# Designing a minibinder against a Eubacteriales four helix bundle protein

A helical surface offers a binder no single kind of chemistry. On this four helix bundle protein from Eubacteriales, hydrocarbon side chains lie among glycines, aromatic rings and charged groups, and a 90-residue minibinder has to match them in both shape and polarity.

Target sequence: MLVNQLLRSGTSIGANIREAFYGHSRADFIAKLQIALKECAESEYWLELLLESGYCTQQAPLSHCVELKKLLIASLNTAKSKQGNSPQLL

Starting binder sequence: DDDDDIQLRIIRILVNLHLWLVELVWSVLAEDDEDDEEIEEVKDETRKFIKVLEEFYKDIDDDTEESRALKELIKKAIDKFKKYLEEADN

Folding the sequences together gives this model.
Amino acid sequence: MLVNQLLRSGTSIGANIREAFYGHSRADFIAKLQIALKECAESEYWLELLLESGYCTQQAPLSHCVELKKLLIASLNTAKSKQGNSPQLL
Amino acid sequence: DDDDDIQLRIIRILVNLHLWLVELVWSVLAEDDEDDEEIEEVKDETRKFIKVLEEFYKDIDDDTEESRALKELIKKAIDKFKKYLEEADN
Repeated sequence: MLVNQLLRSGTSIGANIREAFYGHSRADFIAKLQIALKECAESEYWLELLLESGYCTQQAPLSHCVELKKLLIASLNTAKSKQGNSPQLL
Repeated sequence: DDDDDIQLRIIRILVNLHLWLVELVWSVLAEDDEDDEEIEEVKDETRKFIKVLEEFYKDIDDDTEESRALKELIKKAIDKFKKYLEEADN
């Protein structure tokens, strides 16, 4: 169960980042990165539960997930400031 | 470009996260007596990870040492995930 949730959120991160970086629209860039950020936060939650339950003893995947989350936040903040649009998320 | 450097860094962390997530899940399957439905669901999600990575491989230009190294990492990850699928079928 937890493993299935982690896999689903993990694949969604990658799919949405790809659409953001290589999609057709700058407006979609922000929208797709916001989705990726949400899925990254969900993956972080599942990884924390796996560590607490003892299924995972390695800290590296949580560290990768946290670093990715921070970079996505920074990229979103930069993109929102360059557009000059009203901030709607974050 | 600074934006291109940040994007390549995000993708590299994402690929390492994907490698770790898939490895974790397959190690759990090897230790537990999982039913056929759970095994098939993990196979399906692994195929989705492969598809996402194949799309990145096509999208990333290989005009720098950094982008070429990233594409090689992606190819190694794809090969590893395919190996998990082959072993599960046998």

All structures and changes in binding are computed, and none has been checked by measurement. Each variant is compared with the parent sequence, the best design so far. Positions refer to the binder, whose helices 1 and 2 face the target, while residue names such as R18 refer to the target.

## 1. Positions 49, 55 and 56

Binding is modelled for F to K at position 49, E to R at 55 and F to Y at 56, which together hurt it severely. In the parent, these helix 2 side chains cover target L7, G10, T11, I17, R18 and Y22. The variant has no reliable docked structure, so any explanation is tentative: lysine may suit the largely nonpolar patch poorly, and arginine may repel R18.

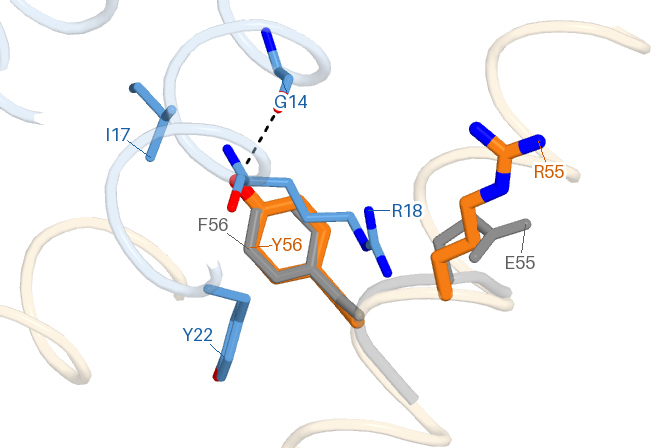
F to Y at 56 and E to R at 55 near target G14, I17, R18 and Y22, with old side chains gray, new ones orange and target residues blue. Dashes in these pictures mark polar contacts in a single prediction; the discussion ignores those that don't recur across predictions.

## 2. Positions 45 and 59

In this binder, E to Y at position 45 with D to Y at 59 greatly reduces predicted binding. Position 45 still lies against target L7 and R8 but no longer hydrogen bonds to T11. Position 59 trades its salt bridge with R18 for contact with F21, which may be a poor exchange.

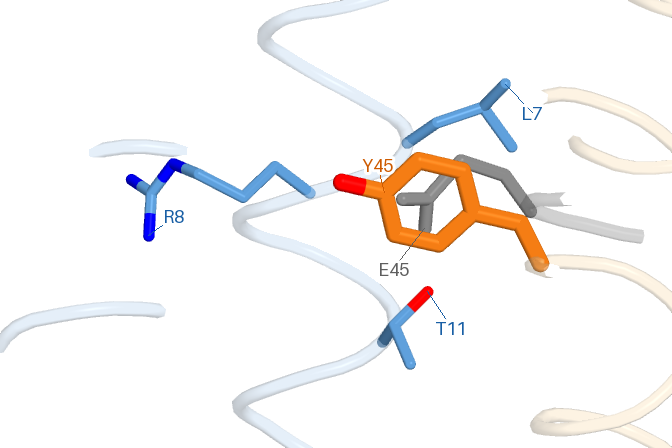
E to Y at 45, with target L7, R8 and T11.

## 3. Positions 10, 25 and 41

Basically, I to E at position 10, V to S at 25 and E to Q at 41 push predicted binding far downward. The glutamate at 10 hydrogen bonds to target S75 but leaves I17 and F21. Serine hardly reaches V3 and L7, and glutamine loses the hydrogen bond to N4. Placing a charge among hydrophobic residues is a likely cost.

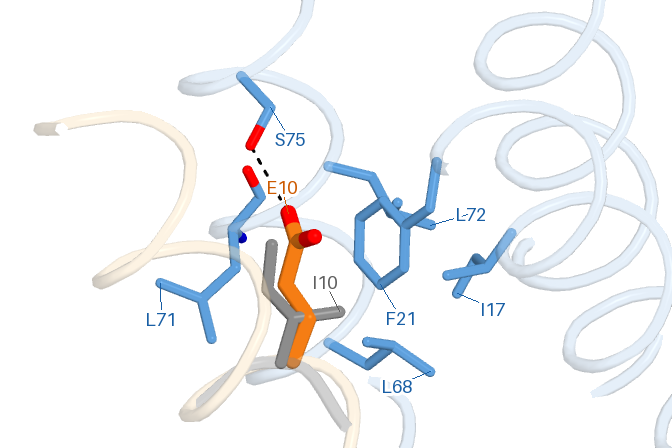
I to E at 10, with target I17, F21, L68, L71, L72 and S75.

## 4. Positions 41 and 59

Binding is computed for E to Q at position 41 with D to I at 59, which hurts it badly. This time glutamine keeps the hydrogen bond to target N4. Isoleucine stays against Y22 but cannot pair with R18, again suggesting that the salt bridge matters.

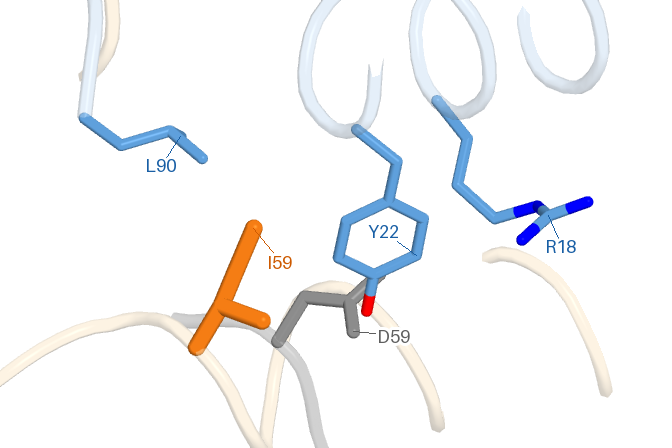
D to I at 59, with target R18, Y22 and L90.

## 5. Positions 13 and 56

In this binder, I to T at position 13 with F to L at 56 boosts predicted binding. Threonine keeps the contacts with target H64, E67 and L68, and its hydroxyl may suit this partly polar patch. Leucine gives up I17 but retains R18 and Y22, while the binder's glutamine at 7 gains a hydrogen bond to Y22. Either edit could be responsible, and both enter the parent sequence.

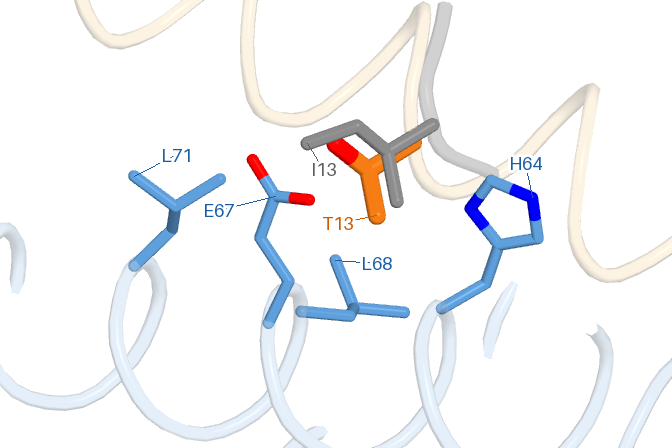
I to T at 13, with target H64, E67, L68 and L71.

## 6. Positions 14 and 52

Basically, L to F at position 14 with V to T at 52 pushes expected binding downward. Phenylalanine meets the same target residues as leucine, I13, G14 and I17, while threonine keeps G14 but loses A15. Helices can approach closely over glycine, so extra bulk or polarity may fit poorly here.

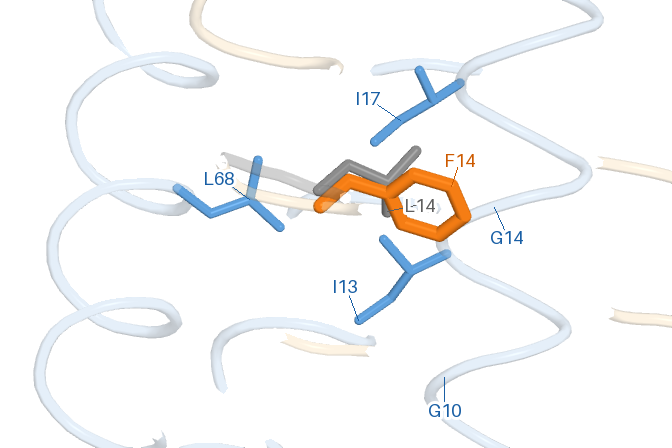
L to F at 14, with target G10, I13, G14, I17 and L68.

## 7. Positions 9 and 42

Binding is modelled for R to I at position 9 with V to Y at 42, which neither helps nor hurts appreciably. Isoleucine rests on target L71 as arginine does, and tyrosine shifts from L7 to V3 and N4. Both positions seem tolerant, but the parent sequence stays.

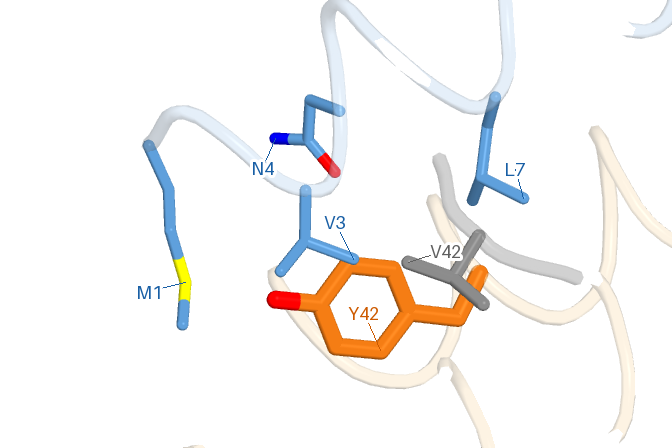
V to Y at 42, with target M1, V3, N4 and L7.

## 8. Positions 16 and 20

In this binder, N to Y at position 16 with W to S at 20 raises predicted binding. Tyrosine offers target H64 a broader surface than asparagine. Serine keeps A60 and P61 but leaves Q58 and H64, and the binder's leucine at 24 now reaches Q58 and P61. Removing the bulky ring may let helix 1 settle better. Both edits are carried forward.

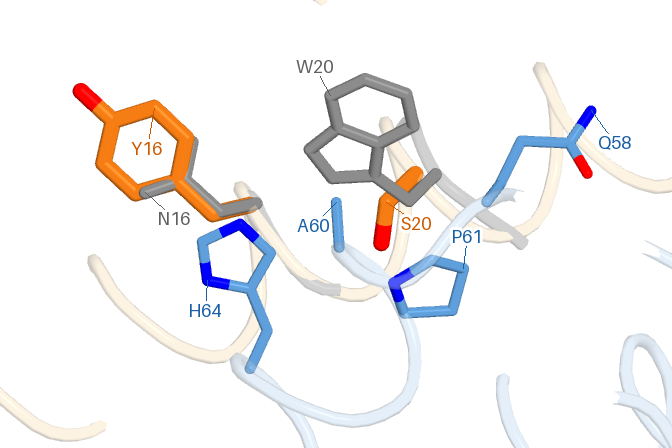
W to S at 20 and N to Y at 16, with target Q58, A60, P61 and H64.

## 9. Positions 21, 38 and 55

Basically, L to K at position 21, E to S at 38 and E to P at 55 push predicted binding sharply downward. Lysine, replacing a lightly engaged leucine, hydrogen bonds to target S43 and the backbone of L6 and S9, but may pay heavily to shed water. Serine touches M1. Proline removes a salt bridge to R18 and probably strains helix 2.

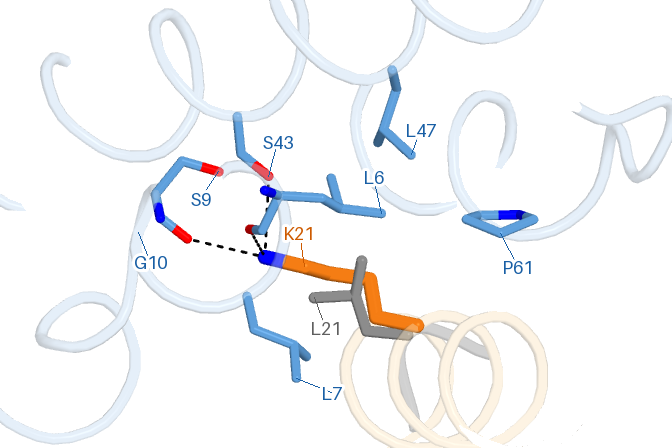
L to K at 21, with target L6, L7, S9, G10, S43, L47 and P61.

## 10. Positions 9 and 20

Binding is computed for R to L at position 9 with S to P at 20, which hurts it. Leucine preserves the contact with target L71, while proline keeps P61 and loses A60. Since an earlier variant tolerates isoleucine at 9, the likelier cause is proline, which lacks the backbone NH needed in mid-helix.

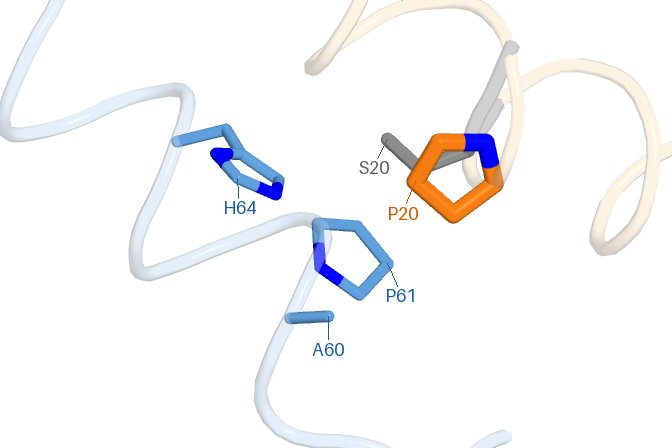
S to P at 20, with target A60, P61 and H64.

## 11. Positions 10 and 13

In this binder, I to L at position 10 with T to I at 13 reduces predicted binding. Leucine keeps target I17, F21, L71 and L72 and adds L68, while isoleucine at 13 loses H64. Nearby, the binder's aspartate at 3 loses its salt bridge to K82. The result fits a preference for threonine at 13, though the altered branching at 10 may also count.

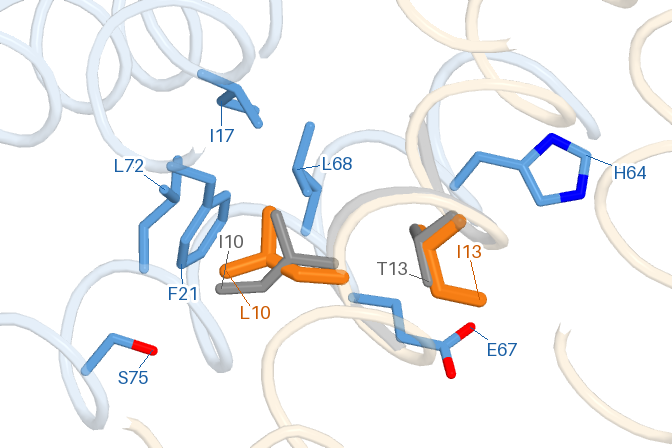
I to L at 10 and T to I at 13, with target I17, F21, H64, E67, L68, L72 and S75.

## 12. Positions 16 and 34

Basically, Y to L at position 16 with E to A at 34 leaves predicted binding where it is. Leucine covers target H64 in place of tyrosine, so a ring seems unnecessary. Position 34, in a loop, loses only a glancing contact with M1. Neither edit is kept.

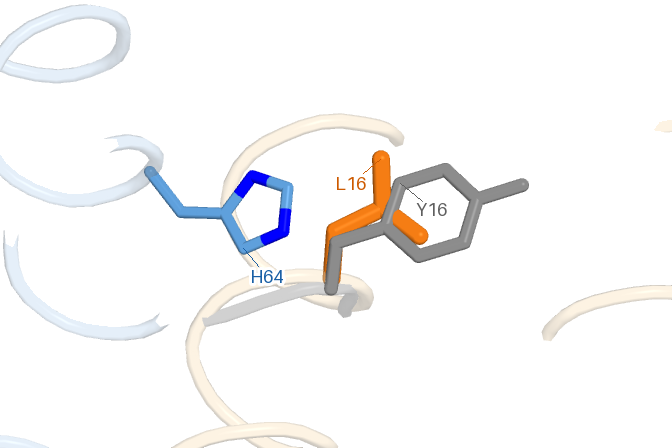
Y to L at 16, with target H64.

## 13. Positions 17 and 59

Binding is modelled for L to A at position 17 with D to Y at 59, which hurts it. Leucine spans target P61, H64 and C65, whereas alanine only grazes H64 and probably leaves a gap. Tyrosine again exchanges the R18 salt bridge for contact with F21, so both edits may contribute.

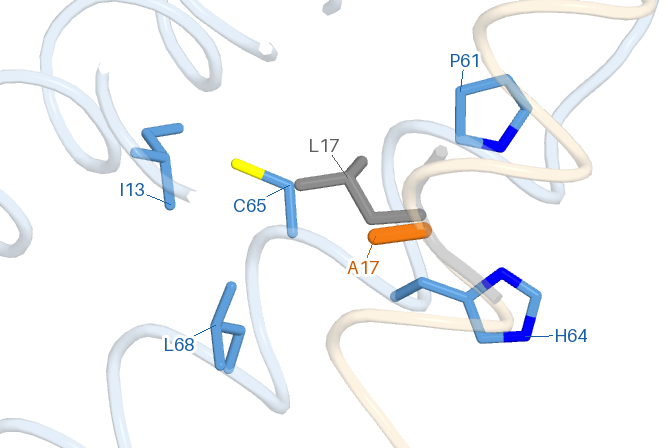
L to A at 17, with target I13, P61, H64, C65 and L68.

## 14. Positions 45 and 49

In this binder, E to L at position 45 with F to L at 49 does not noticeably alter predicted binding. Position 45 keeps target L7 and R8 without its hydrogen bond to T11, which suggests that this bond is dispensable. Position 49 retreats from L7 and G10, touching only T11. The two effects could offset each other, and the parent sequence stays.

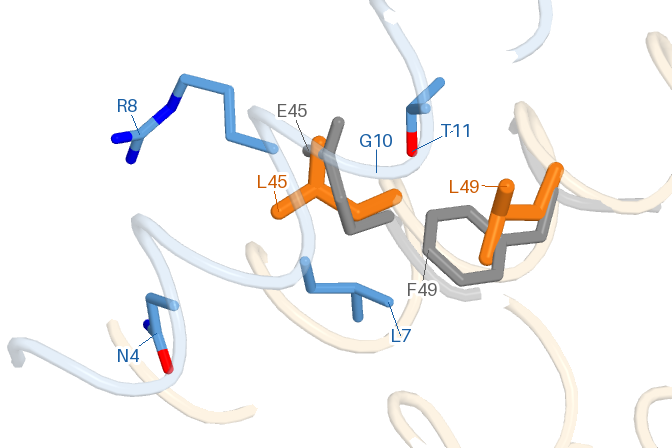
E to L at 45 and F to L at 49, with target N4, L7, R8, G10 and T11.

## 15. Positions 32 and 41

Basically, D to E at position 32 with E to A at 41 pushes predicted binding neither way. The longer acid gains a hydrogen bond to target Y55, while alanine loses one to N4. These bonds may balance, or both may be worth little. Neither edit is kept.

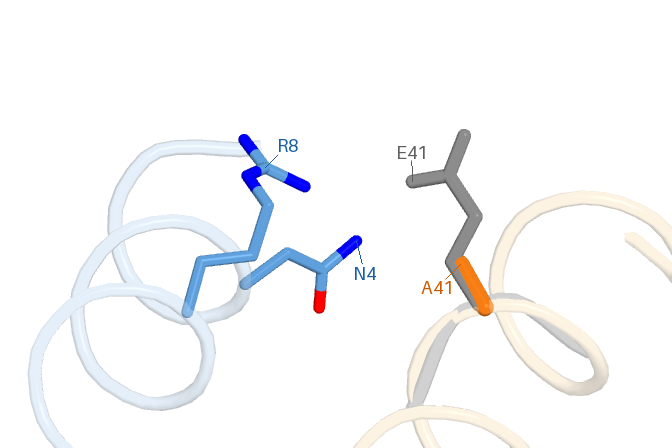
E to A at 41, with target N4 and R8.

## 16. Positions 22, 52 and 56

Binding is computed for V to K at position 22, V to F at 52 and L to H at 56, which together hurt it greatly. Lysine presses on target L7, which valine scarcely touches. Phenylalanine moves from G14 and A15 to R18, and histidine from R18 and Y22 to F21. A ring at 52 may be too large, displacing helix 2.

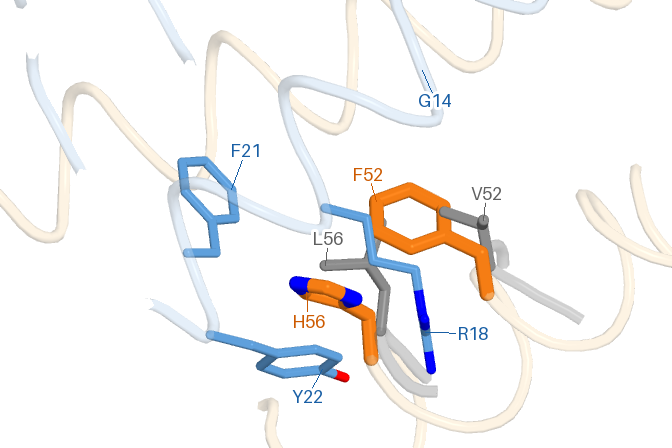
V to F at 52 and L to H at 56, with target G14, R18, F21 and Y22 and the old binder laid onto the new pose.

## 17. Positions 18, 31 and 45

In this binder, H to M at position 18, E to R at 31 and E to L at 45 boost predicted binding. Methionine gives up a hydrogen bond to the backbone of target G10 and makes no lasting contact. Arginine reaches the backbone of Y55 from a previously unengaged position. Leucine leaves R8 and T11 and lies on N4 and L7. The contacts do not single out a cause, and all three edits are kept.

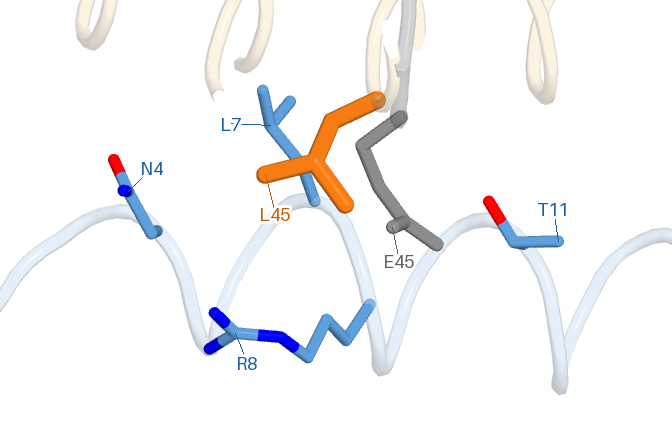
E to L at 45, with target N4, L7, R8 and T11.

## What the target wants

Variant 17 is the best design, with a confidently modelled interface and far better predicted binding than the start. It carries the edits from variants 5, 8 and 17.

Final binder sequence: DDDDDIQLRIIRTLVYLMLSLVELVWSVLARDDEDDEEIEEVKDLTRKFIKVLEELYKDIDDDTEESRALKELIKKAIDKFKKYLEEADN

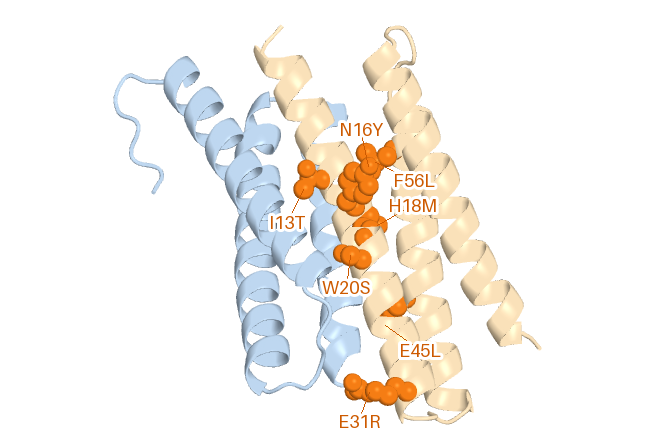
The final complex, with the target pale blue, the binder pale orange and side chains that differ from the start as orange spheres.

Because the edits come in groups, preferences at single positions are inferences. The predictions favor an aliphatic stripe along helix 1: isoleucine at 10 against target I17, F21, L71 and L72, leucines at 14, 17 and 21, and valine at 25. Beside it, they favor threonine at 13, a small serine at 20, and tyrosine or leucine at 16 over H64.

On helix 2, they favor nonpolar side chains at 45 and 49 near target L7, a compact valine at 52 over G14, and leucine at 56. Acids at 55 and 59 pair with R18, and every variant replacing either fares worse. Positions 9, 34, 41 and 42 appear more forgiving.

The predictions argue against charges in the hydrophobic stripe, proline within either helix, rings over target G14, and shrinking the side chains at 17 or 25. New hydrogen bonds do not appear to make up for these changes.